A binder for this site on the HPr-rel-A system PqqD family protein faces a mixed chemical problem. The surface is built from strands, helices and short loops, with nonpolar side chains lying among charged ones. Covering the nonpolar groups is generally favorable, but any polar group that loses its water in the process needs a new partner.

The target sequence is: MGKEAVRRWQTTDSLRLRWRCWDNEHIAFNCNSGDIHLLNPIAAEALKSLQRSAFSVDGLVQSISESLNIANDSDLYHNVHQFVLKLARLGLVHPVDDSC

The starting binder is a nanobody of 125 residues: DVQLVESGGGLVQPGGSLRLSCAASGRTISDDLMGWFRQAPGKAREFVVAITPRGFTFDAVSLEGRFTISRDNAKNTVYLQINSLRPEDTAVYYCASDRVKGGGLNRLGLKSEYWGQGTLVTVSS

Backbone model:
């Protein structure tokens, strides 16, 4: 387990999202930037969870596994980890600086 | 090379309607998240409306449903129907796209890869 697995992530404090869902497609509109995101159910649950609380990738995977009733396995971990990294590149989430 | 070309802008009176077109070339846009944005003079570019590959639409709440996006995949074109035009709708209107990839997270916004040149809509009495 490397440093990345224990690092906690959270959305920015001011992030305001408007959500729509049709079948298993999720749209999140970022009211701050004007960006529109199209997310599958796992990515949507990841982003919603990070809005509620800071999570490590491991903690987030466990939370998503429970919320969506899907296996907590290495495929889920990989998908969630890649979503967190992409969310960070998009400026939606950041590492928590006070994780000491 | 992918190009998006907007057309249909012009001068209209308040209460009028316009239909804008965005014709794509260089790739098929049937699998793209497509959207319309606008930029009024001196203002930031803002989201207007988007359409998913499956045809679901999402619009900016402040526009009160006056803006409708549609897609004609046979013509590789998206449209923006603008009704009940107001002076504050005066702007350059831009079409944008982002390919929906497997993996489950896509973004349409200011940093999207493909943009048209814009078409000017002027609403004046």
């Amino acid at each position: 387990m490397g440093k990345e697995a224990v690092r906690r992530w959270q959305t920015t404090d001011s992030l305001r999202l408007r959500w729509r869902c049709w079948d298993n497609e999720h749209i999140a509109f970022n009211c701050n930037s004007g960006d529109i995101h199209l997310l599958n159910p796992i990515a949507a649950e990841a982003l919603k969870s990070l809005q509620r609380s800071a999570f490590s990738v491991d903690g987030l995977v466990q939370s998503i596994s429970e919320s969506l009733n899907i296996a907590n396995d290495s495929d889920l971990y990989h998908n969630v980890h890649q979503f967190v990294l992409k969310l960070a590149r998009l400026g939606l989430v950041h590492p928590v600086d006070d994780s000491c | 090379d992918v190009q998006l070309v907007e057309s249909g802008g012009g001068l209209v009176q308040p209460g009028g309607s316009l239909r804008l077109s965005c014709a794509a070339s260089g790739r098929t846009i049937s699998d793209d998240l497509m959207g319309w944005f606008r930029q009024a003079p001196g203002k930031a570019r803002e989201f207007v409306v988007a359409i998913t590959p499956r045809g679901f639409t999402f619009d900016a709440v402040s526009l009160e449903g006056r803006f409708t996006i549609s897609r004609d995949n046979a013509k590789n074109t998206v449209y923006l129907q603008i009704n009940s035009l107001r002076p504050e709708d005066t702007a350059v209107y831009y079409c944008a796209s982002d390919r929906v990839k497997g993996g489950g997270l896509n973004r349409l916004g200011l940093k999207s890869e493909y943009w048209g040149q814009g078409t000017l809509v002027t609403v004046s009495s």

All structures and outcomes described here are computational predictions, assessed at the binding interface, and none is measured. Each design is made from the best so far, called the parent, and is compared with it. Initially, the binder's CDR2 loop and nearby framework cover the target's strands around Trp22, Ile27 and Phe29, while CDR3 pairs its backbone with target Ile36, Leu38 and Asn40. Mutations always refer to the binder.

The first design, Asn106→Tyr, changes a CDR3 residue whose backbone hydrogen-bonds to that of target Leu38. In the prediction, the variant seems to bind less strongly than the parent. Tyrosine keeps the bond and adds packing against Leu38, while binder Leu105 trades target Leu87 for His37 and Phe83. In this arrangement of the loop, accommodating the ring may cost more than it returns.

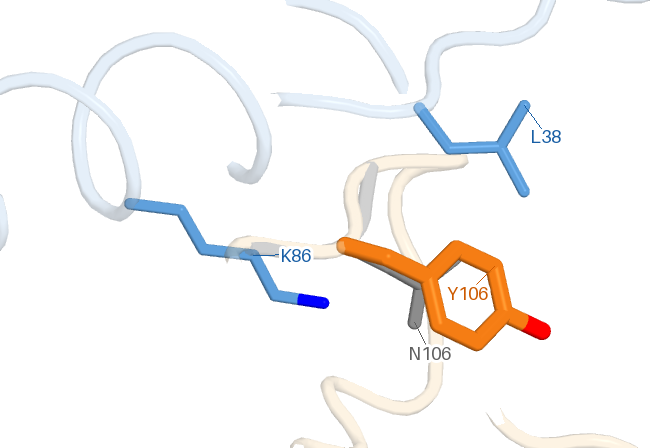
Asn106→Tyr is shown with the old side chain in gray, the new one in orange, and target Leu38 and Lys86 in blue. These views use one predicted model apiece and draw its polar contacts as dashes; the description keeps to bonds found in a majority of the models.

Gly103→Arg adds a long side chain where CDR3 only grazes target Asn40 and Phe83. The predicted advantage in binding goes to the variant, which becomes the parent. The arginine makes only marginal contact with target Lys86, itself positively charged, so the contacts do not explain the gain.

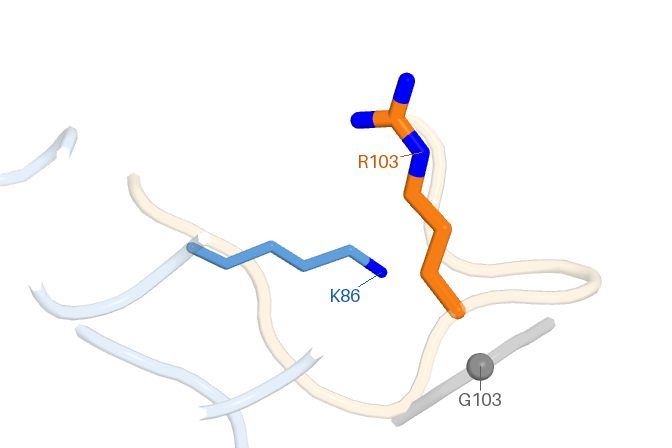
Gly103→Arg is shown with target Lys86.

Leu33→Ile + Leu105→Asp alters a CDR1 residue at the fringe of target Ile36 and Leu38, and a CDR3 residue resting on target Leu39, Lys86 and Leu87. The model suggests that the pair greatly hinders recognition. Ile33 remains peripheral, while Asp105 hydrogen-bonds to target His37 and Lys86 and lies against Leu39 and Phe83. Burying a carboxylate among nonpolar groups is the likely cost, although the two mutations are not tested separately.

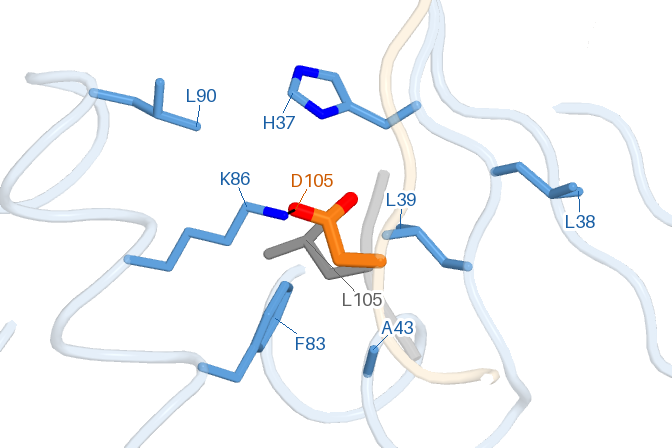
Leu105→Asp is shown among target residues including His37, Leu39, Phe83 and Lys86.

Arg103→Gln removes the charge from the residue that brushes target Lys86. This design is expected to bind more loosely than the parent, so arginine stays. Glutamine scarcely reaches target Asn79, and binder Pro53 gains contact with target Leu38, neither of which accounts for the loss.

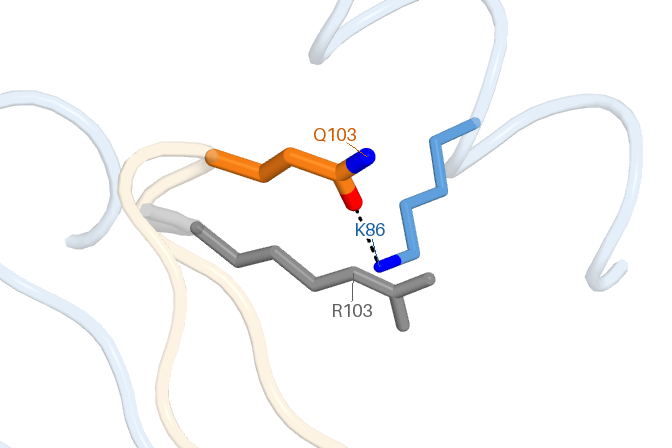
Arg103→Gln is shown with target Lys86.

Leu110→His places a polar ring at a CDR3 position in faint contact with target Asp35. Relative to the parent, it is predicted to bind about equally well, and it is not kept. Histidine hydrogen-bonds to Asp35 through both backbone and side chain, but these bonds may merely replace those that the same groups made with water.

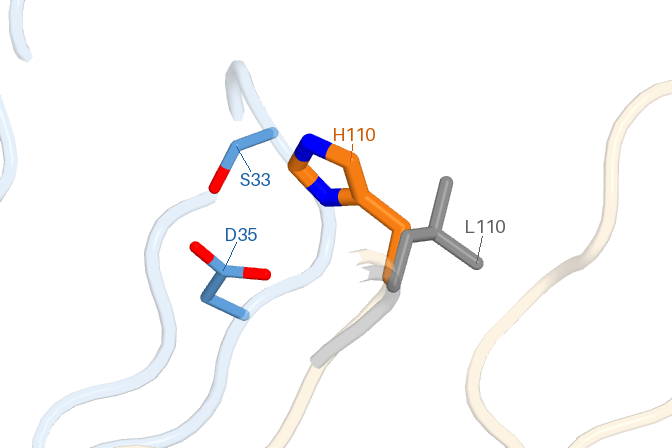
Leu110→His is shown with target Ser33 and Asp35.

Gly109→Pro changes the neighboring residue, which also lies at the edge of target Asp35. The variant appears, by computation, to bind far less strongly than the parent. No reliable bound arrangement emerges, so its contacts cannot be described. Proline restricts backbone angles and lacks an amide hydrogen, and it may prevent the loop from taking the shape it needs.

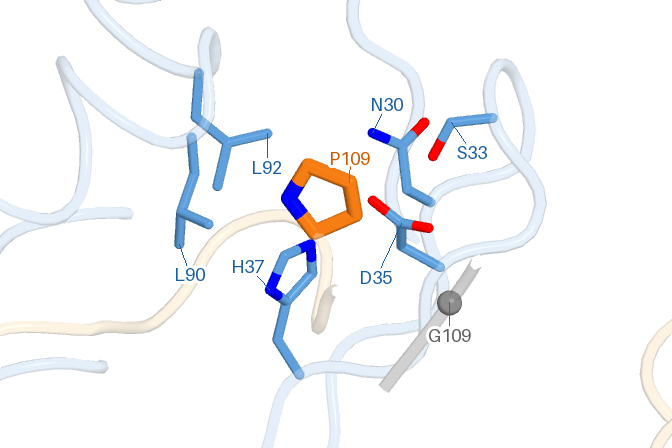
Gly109→Pro is laid onto the parent's pose, with target residues including Ser33, Asp35 and His37.

Leu105→Ile + Gly109→Tyr reshapes the side chain on target Leu39, Lys86 and Leu87 and enlarges the glycine near target Asp35. Here the parent holds a large advantage in predicted binding. Ile105 sits instead on target Ile42, Asn79, Val80 and Phe83, Tyr109 meets target His37, and binder Gly104 loses its backbone bond to target Asn40. Together with the proline result, this is consistent with a need for glycine at 109, but the isoleucine could also be responsible.

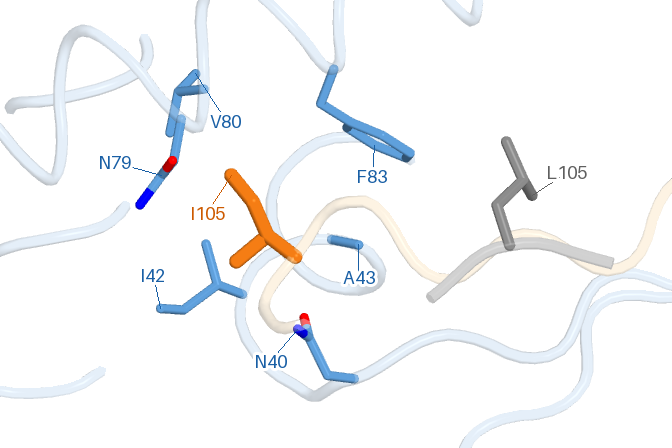
Leu105→Ile is shown with the parent laid onto the new pose, near target Asn40, Ile42, Val80 and Phe83.

In CDR2, Phe56→Leu replaces a ring that lies against target Trp22 and Asp23. The model suggests that this enhances recognition, and the mutation is carried forward. Leucine contacts target Arg20, Cys21, Trp22, Glu25 and Ile27. Binder Arg54 and Thr57 gain backbone hydrogen bonds to target Glu25 and Arg20, respectively, and binder Ala50 reaches target Ile36. In this parent, the smaller side chain may let CDR2 settle closer to the strands.

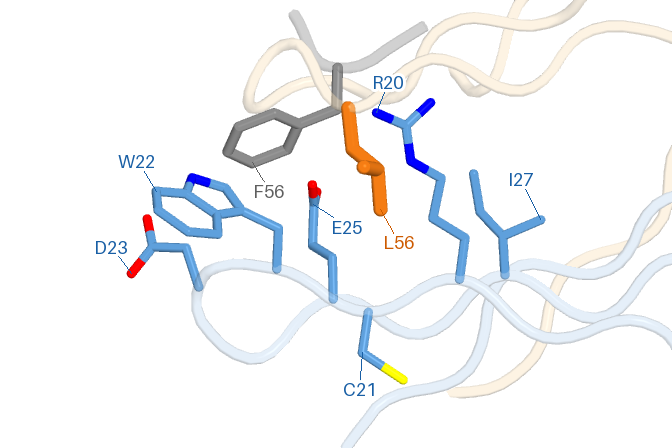
Phe56→Leu is shown with target residues including Arg20, Trp22, Glu25 and Ile27.

Leu108→Gly removes the side chain from a CDR3 residue that both packs against target Ile36 and pairs with its backbone. The design is predicted to bind much more loosely. The pose shifts, with Gly108 now pairing with target Leu38 and binder Leu105 reaching target Asn40, Ile42 and Ala43, while binder Leu33, Ala50 and Arg54 lose contacts. With the rest of the loop unchanged, the new arrangement apparently fails to repay what is lost.

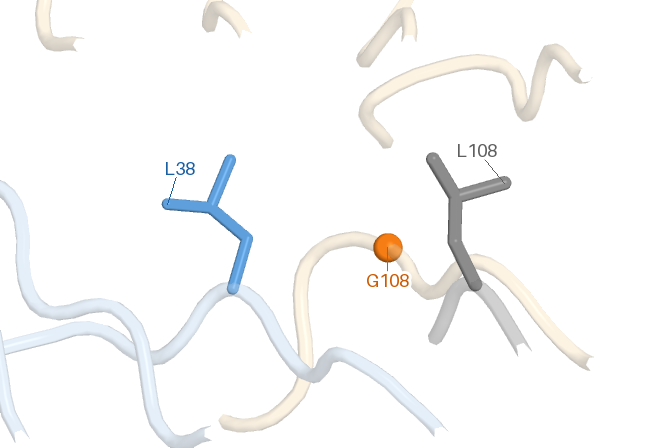
Leu108→Gly is shown beside target Leu38, with the parent laid onto the new pose.

Asp32→Tyr concerns a CDR1 residue with no persistent target contact. Compared with the parent, its modelled binding is worse. Tyrosine also stays clear of the target, yet binder Ala50 and Leu108 lose their packing on target Ile36, and binder Leu105 leaves target Leu90 while gaining a backbone bond to Lys86. The effect is presumably indirect, passed on through the shape of the loops.

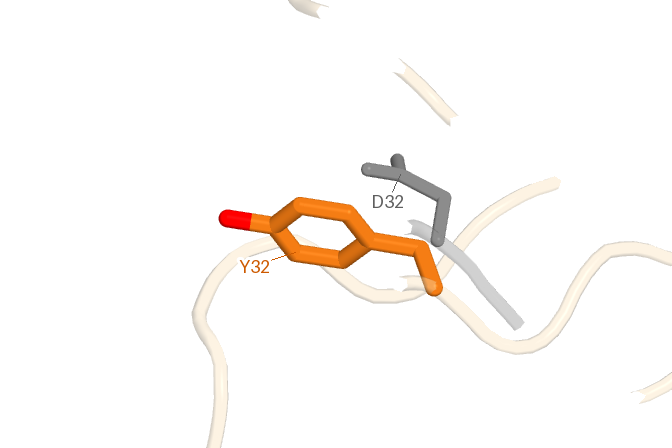
Asp32→Tyr is shown with no target residue close enough to draw.

Arg107→Leu substitutes a shorter, uncharged side chain for one lying along target Asp35 and His37. The prediction is that this variant binds less strongly than the parent. Leucine retains only His37, and binder Val61 parts from target Arg18. Arginine's reach and charge probably suit the acidic Asp35 better.

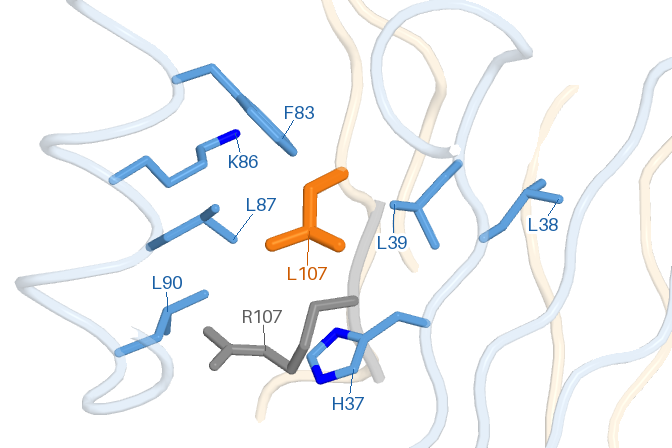
Arg107→Leu is shown with the parent laid onto the new pose, among target residues including His37, Leu39 and Leu90.

Gly55→Phe introduces a ring where CDR2 just skims target Glu25. In predicted binding, variant and parent are roughly tied, and the parent is retained. Phenylalanine engages Glu25 no more than glycine does, which suggests that there is room here but little to pack against.

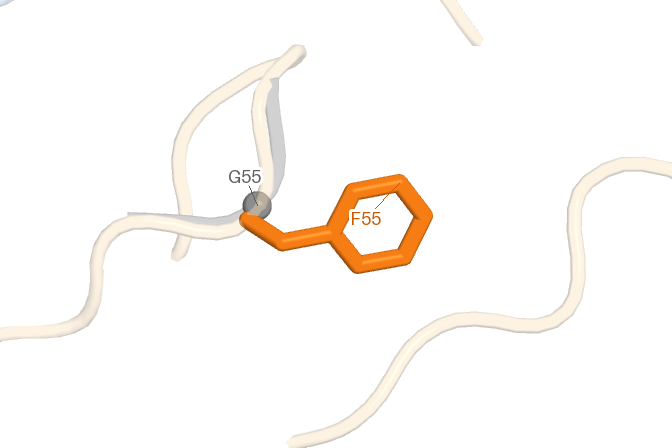
Gly55→Phe is shown with no target residue within drawing distance.

Asn106→Met puts a flexible, nonpolar side chain on the residue paired with the backbone of target Leu38. The model indicates that this hinders recognition. Methionine preserves the bond and packs against Leu38, but binder Val100 loses its own contact with that leucine. As with tyrosine, added bulk directed at Leu38 seems to disturb existing packing.

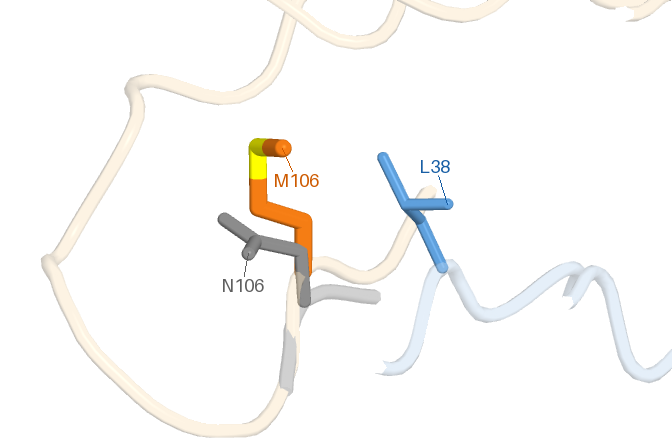
Asn106→Met is shown with target Leu38.

Asn106→Tyr + Leu108→Gly combines two earlier mutations, at residues whose backbones pair with target Leu38 and Ile36, respectively. The design is predicted to bind more tightly and becomes the parent, even though each mutation was unfavorable alone. The pose shifts again, with Gly108 taking over the bond to target Leu38 and binder Leu105 pairing with target Asn40. Tyr106 now hydrogen-bonds to target His37 and packs among His37, Leu39, Phe83, Lys86 and Leu90, while binder Leu33, Ala50 and Arg54 again lose contacts. The likely explanation is mutual dependence: glycine lets the loop slip along the strand, and the slip delivers tyrosine to a pocket where its ring more than repays those losses.

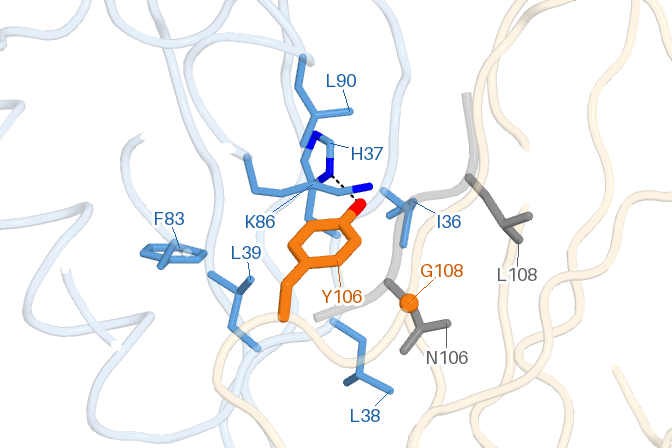
Asn106→Tyr + Leu108→Gly is shown with the parent laid onto the new pose, near target His37, Leu38, Leu39, Phe83 and Leu90.

Tyr106→Ser keeps a hydroxyl but removes the ring that lies between target His37 and the helix bearing Phe83 and Leu90. Against the new parent, it is computed to bind far worse. Serine offers only a hydrogen bond to target Lys86, implying that a small polar group cannot stand in for the ring's packing.

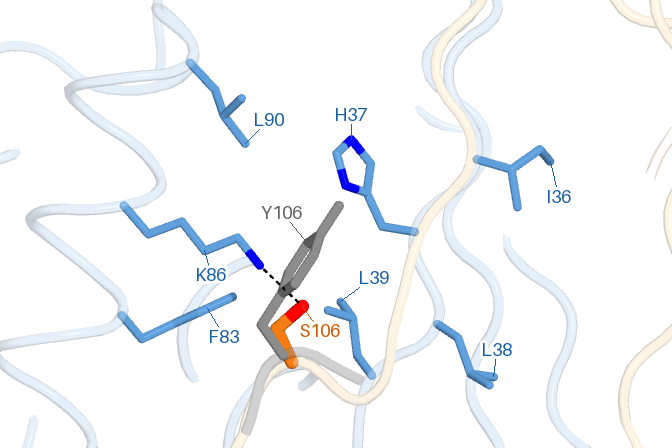
Tyr106→Ser is shown with target residues including His37, Phe83, Lys86 and Leu90.

Leu56→Phe restores the original residue where leucine touches target Arg20, Trp22, Glu25 and Ile27. In the model, the variant seems to bind about as strongly as the parent, which keeps its leucine. Phenylalanine contacts only Trp22, and binder Thr52 loses its hold on target Glu25 and Ile27. These losses do not explain a tie, and leucine's earlier benefit may depend on the pose.

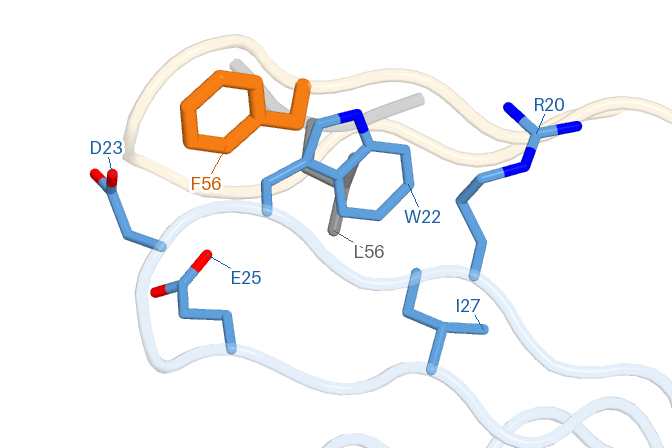
Leu56→Phe is shown with target Arg20, Trp22, Asp23, Glu25 and Ile27.

Thr52→Glu + Leu110→Phe changes a CDR2 residue that hydrogen-bonds to target Glu25 and touches Ile27 and Leu38, along with a CDR3 residue now paired with the backbone of target Ile36. Predicted binding favors the parent by a wide margin. Phe110 keeps its bond and adds packing on Ile36, but Glu52 retains only a glancing contact with Leu38. The salt bridge from binder Arg54 to target Asp23 disappears, as do hydrogen bonds from binder Thr57 and Ser112. Repulsion between Glu52 and the target's acidic residues is plausible, though a contribution from Phe110 cannot be excluded.

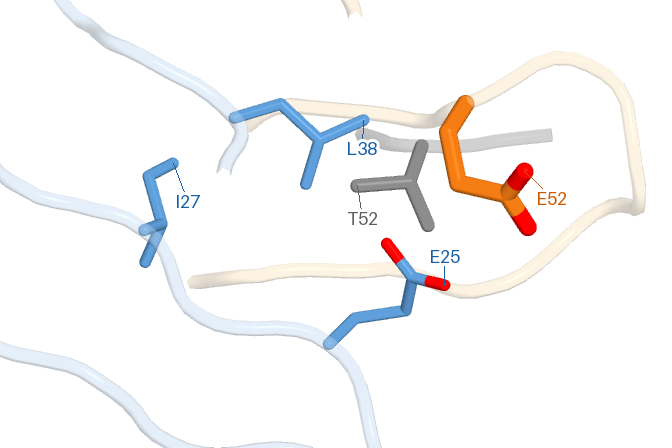
Thr52→Glu is shown with target Glu25, Ile27 and Leu38.

Tyr106→Gly removes the whole side chain that contacts target His37, Leu39, Phe83, Lys86 and Leu90. The model suggests that recognition is severely hindered. Residue 106 returns to pairing with target Leu38, binder Gly109 pairs with target Ile36, and binder Leu105 releases target Asn40. The tyrosine thus appears both to fill the pocket and to help hold the loop in its shifted alignment.

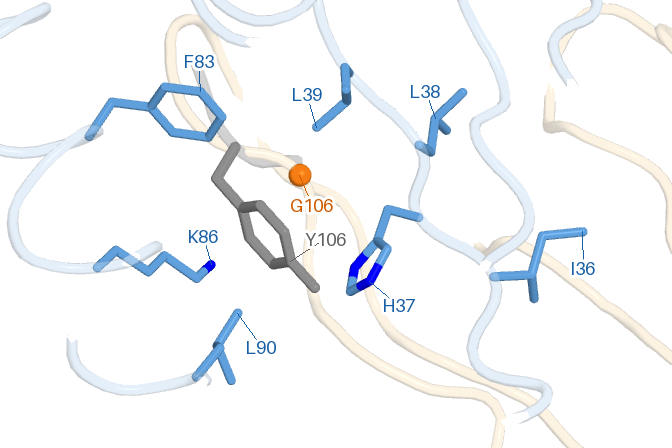
Tyr106→Gly is shown with target residues including Ile36, His37, Leu38 and Lys86.

The best design overall carries Phe56→Leu + Gly103→Arg + Asn106→Tyr + Leu108→Gly. It is predicted to bind far better than the starting nanobody, and its interface is modelled with confidence.

Its sequence is: DVQLVESGGGLVQPGGSLRLSCAASGRTISDDLMGWFRQAPGKAREFVVAITPRGLTFDAVSLEGRFTISRDNAKNTVYLQINSLRPEDTAVYYCASDRVKGRGLYRGGLKSEYWGQGTLVTVSS

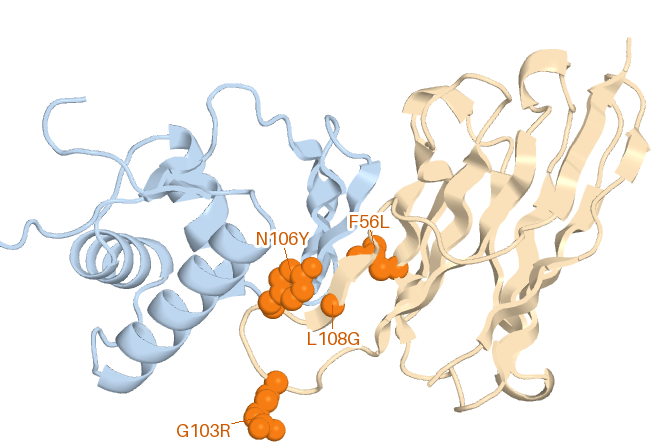
The final complex is shown with the target in pale blue, the binder in pale orange, and the side chains that differ from the start as orange spheres.

The predictions favor a binder whose CDR3 backbone runs along target Ile36, Leu38 and Asn40 while presenting hydrophobic side chains to the adjoining helices. Tyrosine at 106 fills the pocket formed by target His37, Leu39, Phe83, Lys86 and Leu90, and it helps only in combination with glycine at 108. Leucine at 105 covers the neighboring patch around target Ile42, Val80 and Phe83, and arginine is preferred at 103 for reasons the contacts leave open. Across the strands, binder Phe47 and Phe58 cover target Phe29 and Ile36, while the small, polar Thr52 and the cationic Arg54 meet target Glu25 and Asp23. Position 56 accepts leucine or phenylalanine in the final pose.

The predictions disfavor a small residue at 106 in that pose and, in the earlier one, proline at 109, leucine at 107 and tyrosine at 32. Acidic residues at 52 and 105 are also suspect, although the evidence comes only from paired mutations. An added hydrogen bond or ring at the rim, as with histidine at 110 or phenylalanine at 55, brings no evident gain in predicted binding.